User: What is the target, and where does the binder sit on it?

Advisor: The target is a DUF6998 domain-containing protein from Betaproteobacteria. The site is a largely hydrophobic surface formed by helices and neighbouring loops, with polar and charged residues around its edges.

User: Here is the target sequence: MNSPLLTPAPDEVPALIRDLYAIVAKLESIFPGRHFTPDGHLVGSIGEALASTYYGVELCRASTEGYDGLRQGRKVEVKATQGDRVALSSCPEHLLVFRLNVDGSFEECFNGPGTLAWALVAQRKATKNGQHQVSLAALKRVMLAEVPAEQMLELIKELPPGTRRVAHSSQTGGR

The starting design is this 66-residue minibinder: SESIFMRGNRNLFDEGIREGGEAAELMLRLMEISLRAFELTATEEDADDIRRARELIERLREFIAQ

Structure prediction before any mutation:
């Protein structure tokens, strides 16, 4: 059984994101021409922390399942990026995608059935490494058009003010 | 083996020491943030790595504080 060592305070992960990018900006000012971009492992850990904190995902290290945690019986895969795309190597049951922004904010880019995200790449040939790149723009479009509110993971805590989420029909009438 | 988060951060800390105290403090703050993010998603299997990383950060903090 995999359990996190700590449970973060509600605003701790947003503060980490803001502090992280503020420090990066300061270091790049001190060392012109040098880049201090956070590595992929750090970005991924922050994404998993967001999923745990705000969506109640119980994180685990599944060796053969291709998912990062569980929420109410659903197997959840979490992706986080600083760029404009993420890689998918399999079709998860549920997918959460976050973007970390250089201004220290973050956004939810996808929250829905993995099959809808996988459909974006299923008609493409797999790369040699078995990875399929999918743009955040495409994920946001699918989320808005095709994911009903009842198929989303619900928030268990209020997101920081100004945090962007993809707008859904559920916001207009509970559909 | 050594955690991947610590390898990159040690190199940056050494560079910060050469460039002055402000840069060293910023590098240490970056290491602290990285460790905290790792702690928030770590499991019991990671406990030794976390303990060693925290000890390193504390030693580096004492060094800067001299």
């Amino acid at each position: 059984m995999n359990s996190p060592l700590l449970t973060p305070a509600p605003d701790e992960v947003p503060a980490l994101i803001r502090d992280l990018y503020a420090i990066v900006a300061k270091l790049e000012s001190i060392f012109p021409g040098r880049h201090f971009t956070p590595d992929g492992h750090l970005v991924g850990s922050i994404g998993e922390a967001l999923a745990s904190t705000y969506y109640g995902v119980e994180l685990c290290r599944a060796s053969t399942e291709g998912y990062d945690g569980l929420r109410q019986g659903r197997k959840v895969e979490v992706k986080a990026t600083q760029g404009d795309r993420v890689a998918l190597s399999s079709c998860p049951e549920h997918l959460l995608v976050f973007r970390l922004n250089v201004d220290g904010s973050f956004e939810e880019c996808f929250n829905g059935p993995g099959t809808l995200a996988w459909a974006l790449v299923a008609q493409r040939k797999a790369t040699k490494n078995g990875q399929h790149q999918v743009s955040l723009a495409a994920l946001k479009r699918v989320m808005l058009a095709e994911v009903p509110a009842e198929q989303m993971l619900e928030l268990i805590k209020e997101l920081p003010p100004g945090t962007r989420r993809v707008a859904h029909s559920s916001q207009t009438g509970g559909r | 083996s050594e955690s991947i988060f610590m390898r990159g951060n040690r190199n940056l800390f050494d560079e910060g020491i050469r460039e002055g105290g402000e840069a060293a403090e910023l590098m240490l703050r970056l290491m602290e943030i990285s460790l905290r993010a790792f702690e928030l998603t770590a499991t019991e299997e990671d406990a030794d790595d976390i303990r060693r990383a925290r000890e390193l950060i504390e030693r580096l903090r004492e060094f800067i504080a001299q």

How do they fit together?

Advisor: All structures and binding effects here are computed predictions, with no experimental measurements behind them. The binder's second helix supplies most of the interface, laying L26, M27, L30 and I33 across a patch that includes the target's L16, L20, I23, L27 and F36. On either side, binder E15 forms a salt bridge with target R34, and binder R36 with target E12. Each binder variant is compared with the parent sequence, meaning the best design so far.

User: What happens with R29->F and L30->I?

Advisor: Predicted binding is much weaker, so the parent sequence stays. Both original residues lie in helix 2 against target I23. The variant cannot be placed reliably on the target, which leaves its contacts unknown and neither mutation singled out.

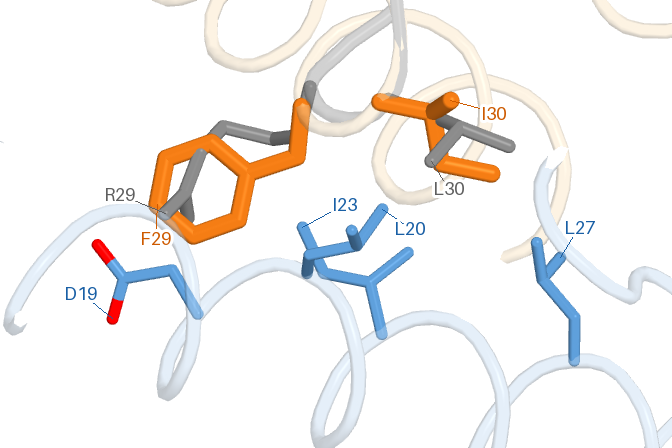
R29->F and L30->I are laid onto the earlier pose near target D19, L20, I23 and L27, with old side chains gray, new ones orange and target residues blue. The close-ups each come from a single predicted structure, whose polar contacts are dashed; a bond that most other predictions lack is treated as absent in the text.

User: What about M27->F?

Advisor: Predicted binding is stronger, and this variant becomes the parent sequence. From helix 2, phenylalanine meets target L27 and F36, just as methionine does. A rigid aromatic ring may fit that hydrophobic surface well, though the unchanged partners leave the reason uncertain.

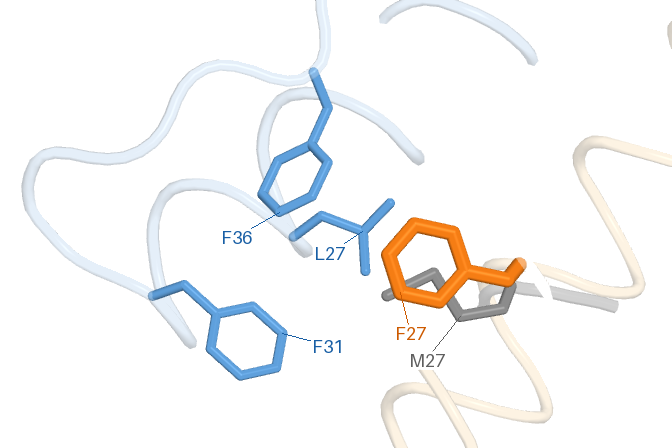
M27->F is shown with target L27, F31 and F36.

User: How does the pair I4->Q and A37->V fare?

Advisor: It makes predicted binding much stronger, and both mutations carry forward. In helix 1, I4 has no stable partner, whereas glutamine hydrogen-bonds to target H41. In helix 2, A37 only grazes the target, while valine settles against its L42, S45 and I46. Binder E44 loses contact with target L5. The new hydrogen bond and the fuller packing could both contribute, but their shares cannot be separated.

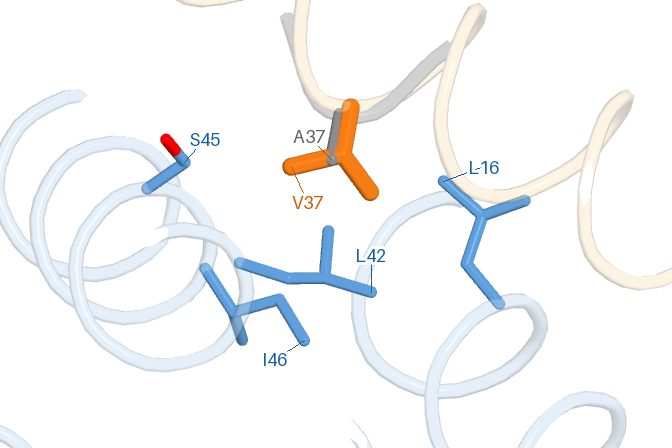
A37->V is shown among target L16, L42, S45 and I46.

User: And Q4->I with A23->L?

Advisor: This variant is predicted to bind much more weakly and is dropped. Restoring isoleucine removes the hydrogen bond to target H41. Leucine in helix 2 touches target F31 as alanine does, but a salt bridge between binder E19 and target R34 disappears. The lost polar contacts may matter in this parent sequence, though neither mutation is isolated.

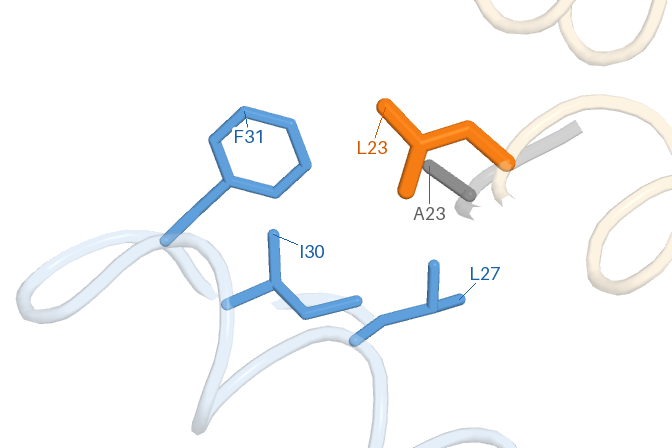
A23->L appears beside target L27, I30 and F31.

User: What do F38->N, T41->V and T43->L do together?

Advisor: They give stronger predicted binding, and all three enter the parent sequence. In helix 2, F38 has no lasting contact, while asparagine hydrogen-bonds to target H41 and S45. Valine keeps threonine's contacts with target E48, A49 and L59, replacing a hydroxyl with a methyl group. In the following loop, leucine reaches target C60 as well as R61, which threonine already touches.

Elsewhere, binder F5 gains contact with target H41, binder V37 with target L16, and binder D46 forms a salt bridge with target R61, while binder L40 leaves target P8. A better match of polar and nonpolar groups plausibly helps, but the credit belongs to the set.

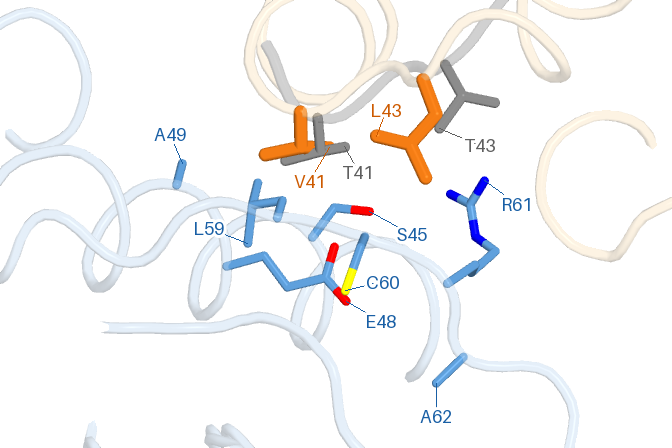
T41->V and T43->L are shown with target E48, A49, L59, C60 and R61.

User: What is the effect of E19->R?

Advisor: Predicted binding is about the same, so E19 stays. This helix 1 glutamate rests against target F31 and pairs with target R34. Arginine keeps the first contact but puts a positive charge beside R34. Tolerance of that reversal suggests the salt bridge contributes little.

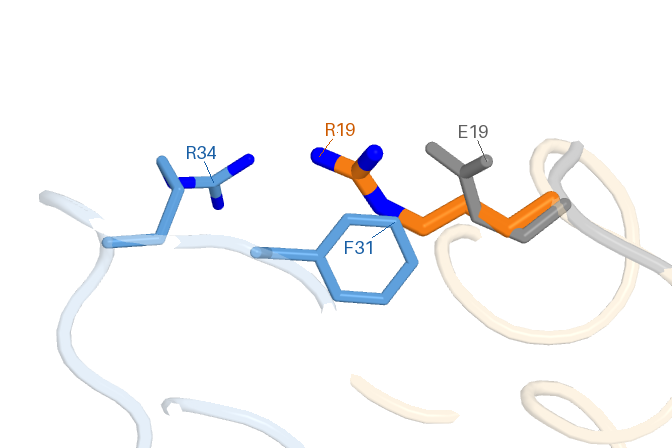
E19->R is shown with target F31 and R34.

User: And E19->N?

Advisor: Again predicted binding hardly moves, and the parent sequence is kept. Asparagine touches target F31 without the salt bridge. Binder R18 also no longer sits near the like charge of target R34, with no evident net benefit.

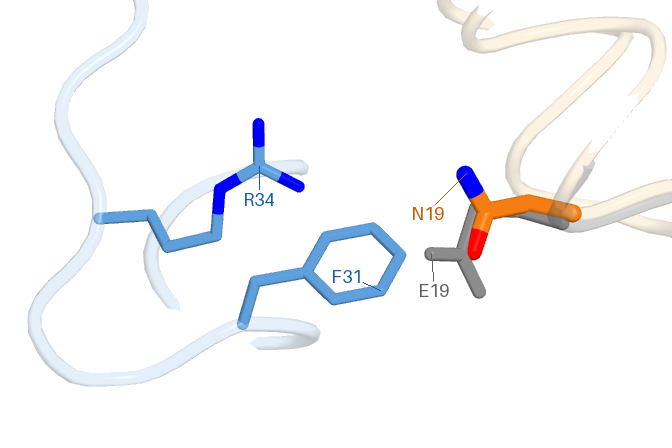
E19->N appears next to target F31 and R34.

User: How about L43->N?

Advisor: The variant is predicted to bind about as well, and L43 remains. In the loop, asparagine holds on to target R61 but loses C60. The salt bridge to target R61 passes from binder D46 to E44, binder E45 reaches target A62 and S63, and binder V37 leaves target L16. This edge seems to allow several comparable arrangements.

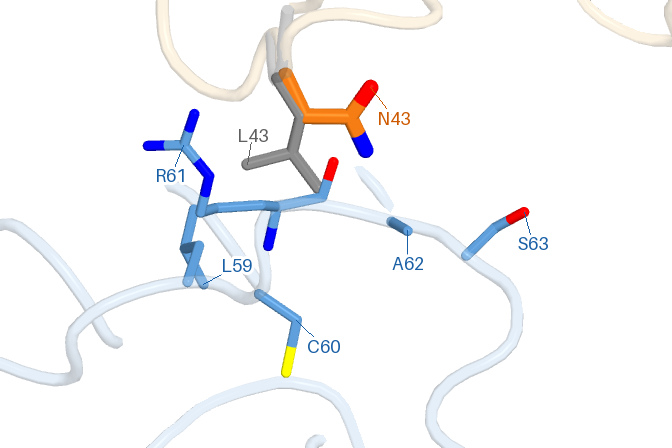
L43->N is shown along target L59, C60, R61, A62 and S63.

User: What comes of Q4->I with E22->R?

Advisor: Predicted binding is essentially unchanged, and neither is kept. In this parent sequence, Q4 touches target H41 without a hydrogen bond, and isoleucine does likewise. In helix 2, E22 only brushes target I30, and arginine finds no regular partner. With binder N38 now bonding to target H41, glutamine may be dispensable.

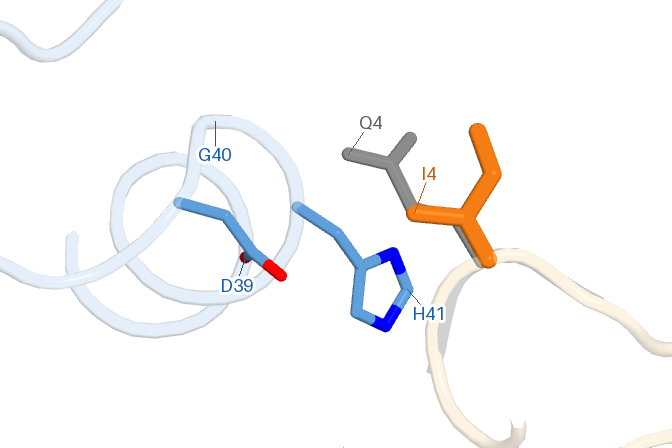
Q4->I is shown near target D39, G40 and H41.

User: What about E19->Q and L26->I?

Advisor: Weaker binding is predicted, so both are discarded. Glutamine keeps target F31 and loses the bridge to target R34. In helix 2, isoleucine retains target K26 and L27 but trades I23 for I30, and binder L30 loses target L27. Since other mutations at position 19 are tolerated, the likelier cause is isoleucine's branching near the backbone, which may disturb the central packing.

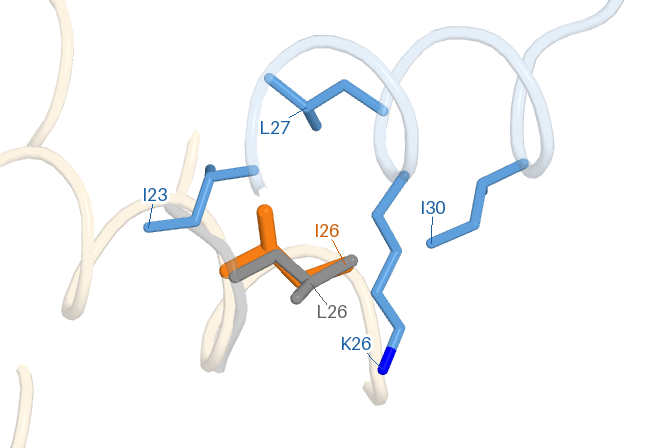
L26->I is shown with target I23, K26, L27 and I30.

User: How do F27->L and R29->K compare with the parent sequence?

Advisor: They come out level in predicted binding and are not adopted. Leucine covers target L27 and F36 but misses F31, which phenylalanine now reaches. Lysine lies against target I23 as arginine does, and binder E22 gains target I30. Both mutations preserve the general chemistry, which may be enough.

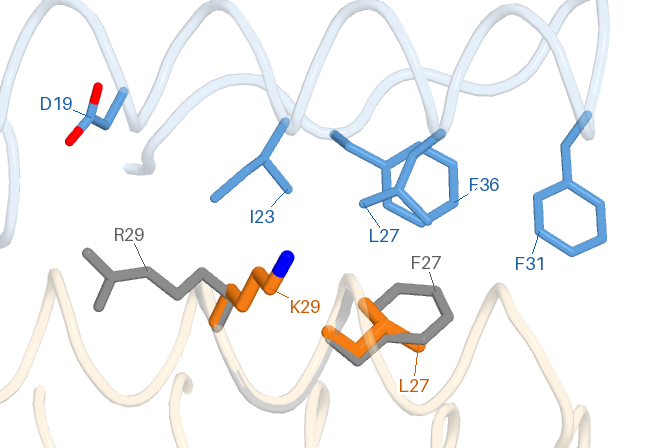
F27->L and R29->K appear with target D19, I23, L27, F31 and F36.

User: And V37->L with L43->N?

Advisor: There is no clear change in predicted binding, so the parent sequence stands. Leucine keeps target L16, L42 and I46 but loses S45, and asparagine again gives up target C60. Binder E19 and D46 lose their salt bridges, while binder E44 and E45 gain hydrogen bonds to the target's R61 backbone and S63, respectively. The gains and losses may offset each other.

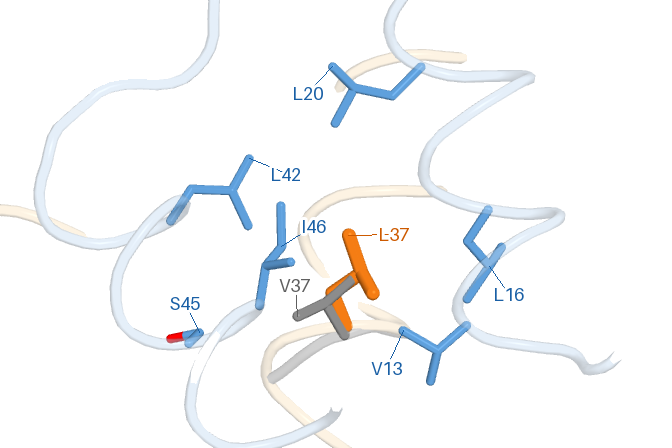
V37->L is shown among target L16, L42, S45 and I46.

User: What happens with N9->M, E15->A and L43->T?

Advisor: Predicted binding stays similar, and none carries forward. Position 9 in helix 1 has no persistent contact either way. Alanine removes the same helix's E15 salt bridge to target R34, and threonine touches target R61 but not C60. Binder F5 also loses target H41, and binder N38 its bond to target S45. The contacts do not explain why these losses cost so little.

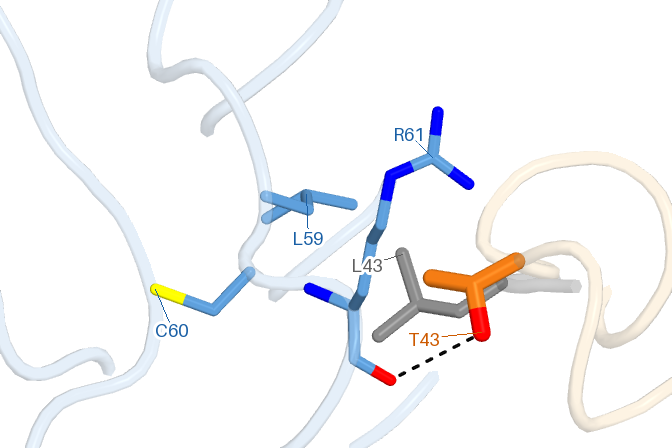
L43->T is shown beside target L59, C60 and R61.

User: What does A23->L do alone?

Advisor: It leaves predicted binding about where it is, so A23 stays. Leucine adds target I30 to the existing F31 contact, while binder E19 loses its salt bridge and binder L30 loses target L27. The earlier large drop with Q4->I may therefore depend on that pairing or on the older parent sequence.

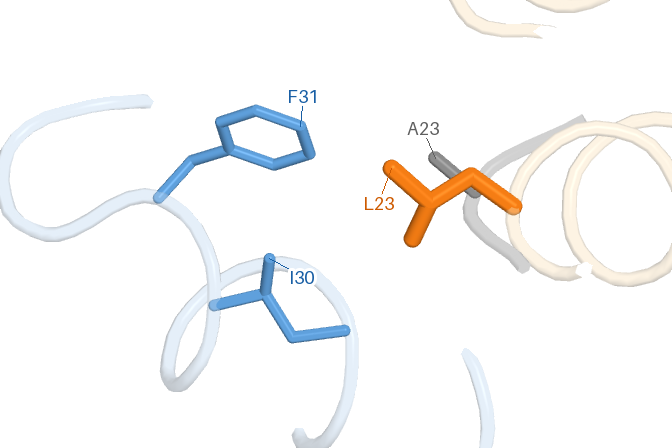
A23->L is shown with target I30 and F31.

User: How about F5->L and V41->Y?

Advisor: Predicted binding becomes much weaker, and the variant is set aside. In helix 1, leucine loses phenylalanine's contact with target H41. Tyrosine keeps target A49 and L59, leaves E48, and extends to S52 and a hydrogen bond with T53. Although binder Q4 regains its hydrogen bond, binder L30, S34 and V37 all lose packing contacts. The bulky tyrosine may displace helix 2, but losing the F5 ring could also contribute.

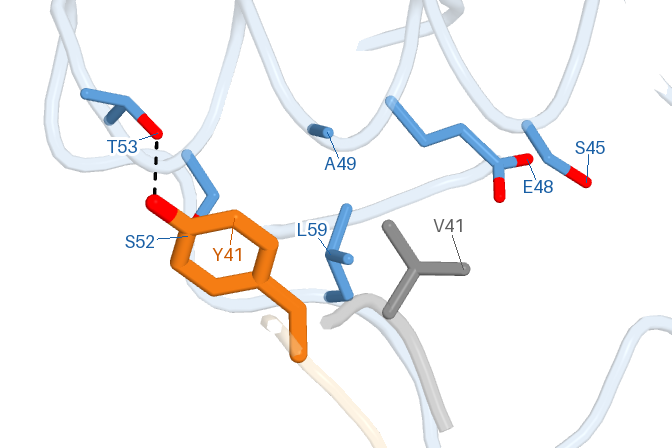
V41->Y appears with target E48, A49, S52, T53 and L59.

User: What about E19->V with L30->F?

Advisor: The two give comparable predicted binding and are not retained. Valine keeps target F31 without the salt bridge. Phenylalanine stays on target I23 and exchanges L27 for L20 and L42, suggesting room for a larger hydrophobic side chain.

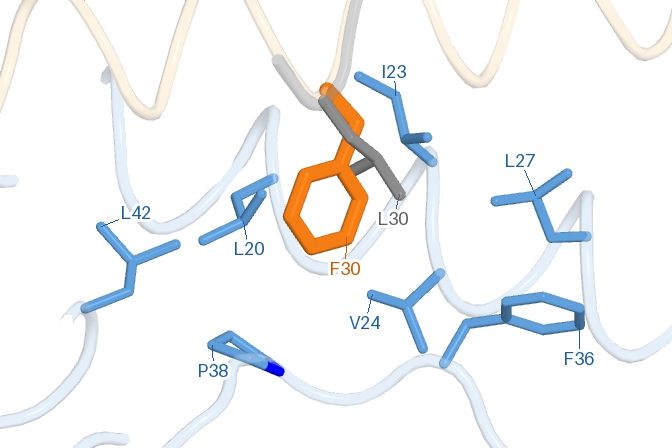
L30->F is shown among target L20, I23, L27 and L42.

User: And R18->E, F27->M and L30->F together?

Advisor: Little changes in predicted binding, and the parent sequence holds. Glutamate in helix 1 removes the positive charge near target R34 but gains no partner, and binder E19 loses its bridge. Methionine reaches target L27, F31 and F36 just as F27 does, while the new F30 meets target L20, I23, V24 and L42. The larger residue at 30 may offset the lost ring at 27, or that ring may matter less in this parent sequence.

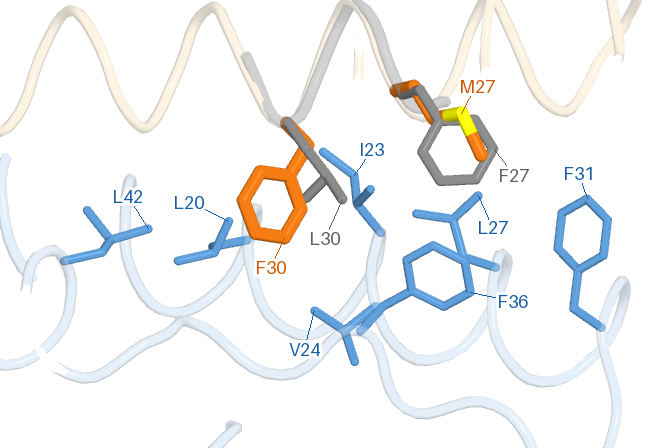
L30->F and F27->M are shown with target L20, I23, V24, L27, F31, F36 and L42.

User: What does F5->N do?

Advisor: It makes predicted binding weaker, so F5 is kept. Phenylalanine lies against target H41, whereas asparagine only skims target D39 and L42. Binder Q4 also loses target H41, and binder E19 its salt bridge. Both variants that replace F5 fare worse, suggesting that its ring helps seat helix 1.

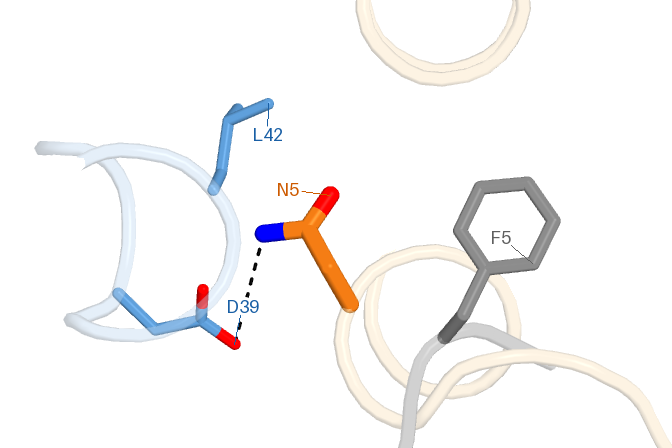
F5->N is shown near target D39 and L42, with the old binder laid onto the new pose.

User: Which design is best overall?

Advisor: The best carries I4->Q, M27->F, A37->V, F38->N, T41->V and T43->L. Its predicted binding is much stronger than the starting design's, and its interface is modelled with confidence.

Its sequence is: SESQFMRGNRNLFDEGIREGGEAAELFLRLMEISLRVNELVALEEDADDIRRARELIERLREFIAQ

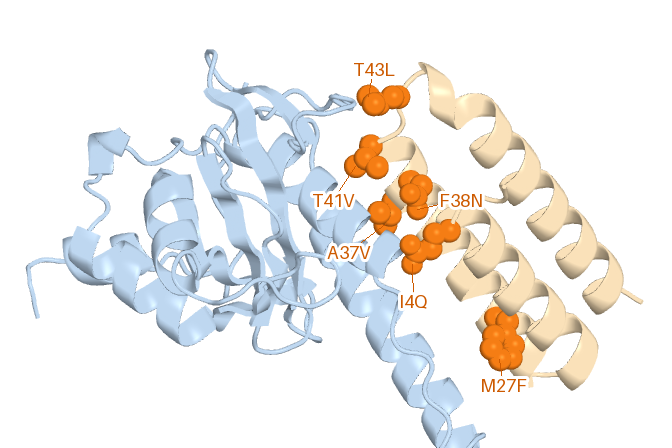
The final complex shows the target in pale blue and the binder in pale orange, with side chains that differ from the start as orange spheres.

User: What does this target want from a binder?

Advisor: The predictions favor a hydrophobic face on helix 2, with binder L26, F27, L30, I33 and V37 covering target L16, L20, I23, L27, F36, L42 and I46. In the combinations tried, position 27 also accepts leucine or methionine, 30 accepts phenylalanine, and 37 accepts leucine.

Around that core, they favor an aromatic residue at binder position 5 and a hydrogen-bonding partner for target H41, supplied by binder Q4 or N38. A compact valine at binder position 41 suits target A49 and L59. Binder positions 19 and 43 are permissive, and individual salt bridges to target R34 appear dispensable.

The predictions argue against F5->N and against the pairs R29->F with L30->I, E19->Q with L26->I, and F5->L with V41->Y. Q4->I with A23->L is also unfavorable in the parent sequence where it is tried.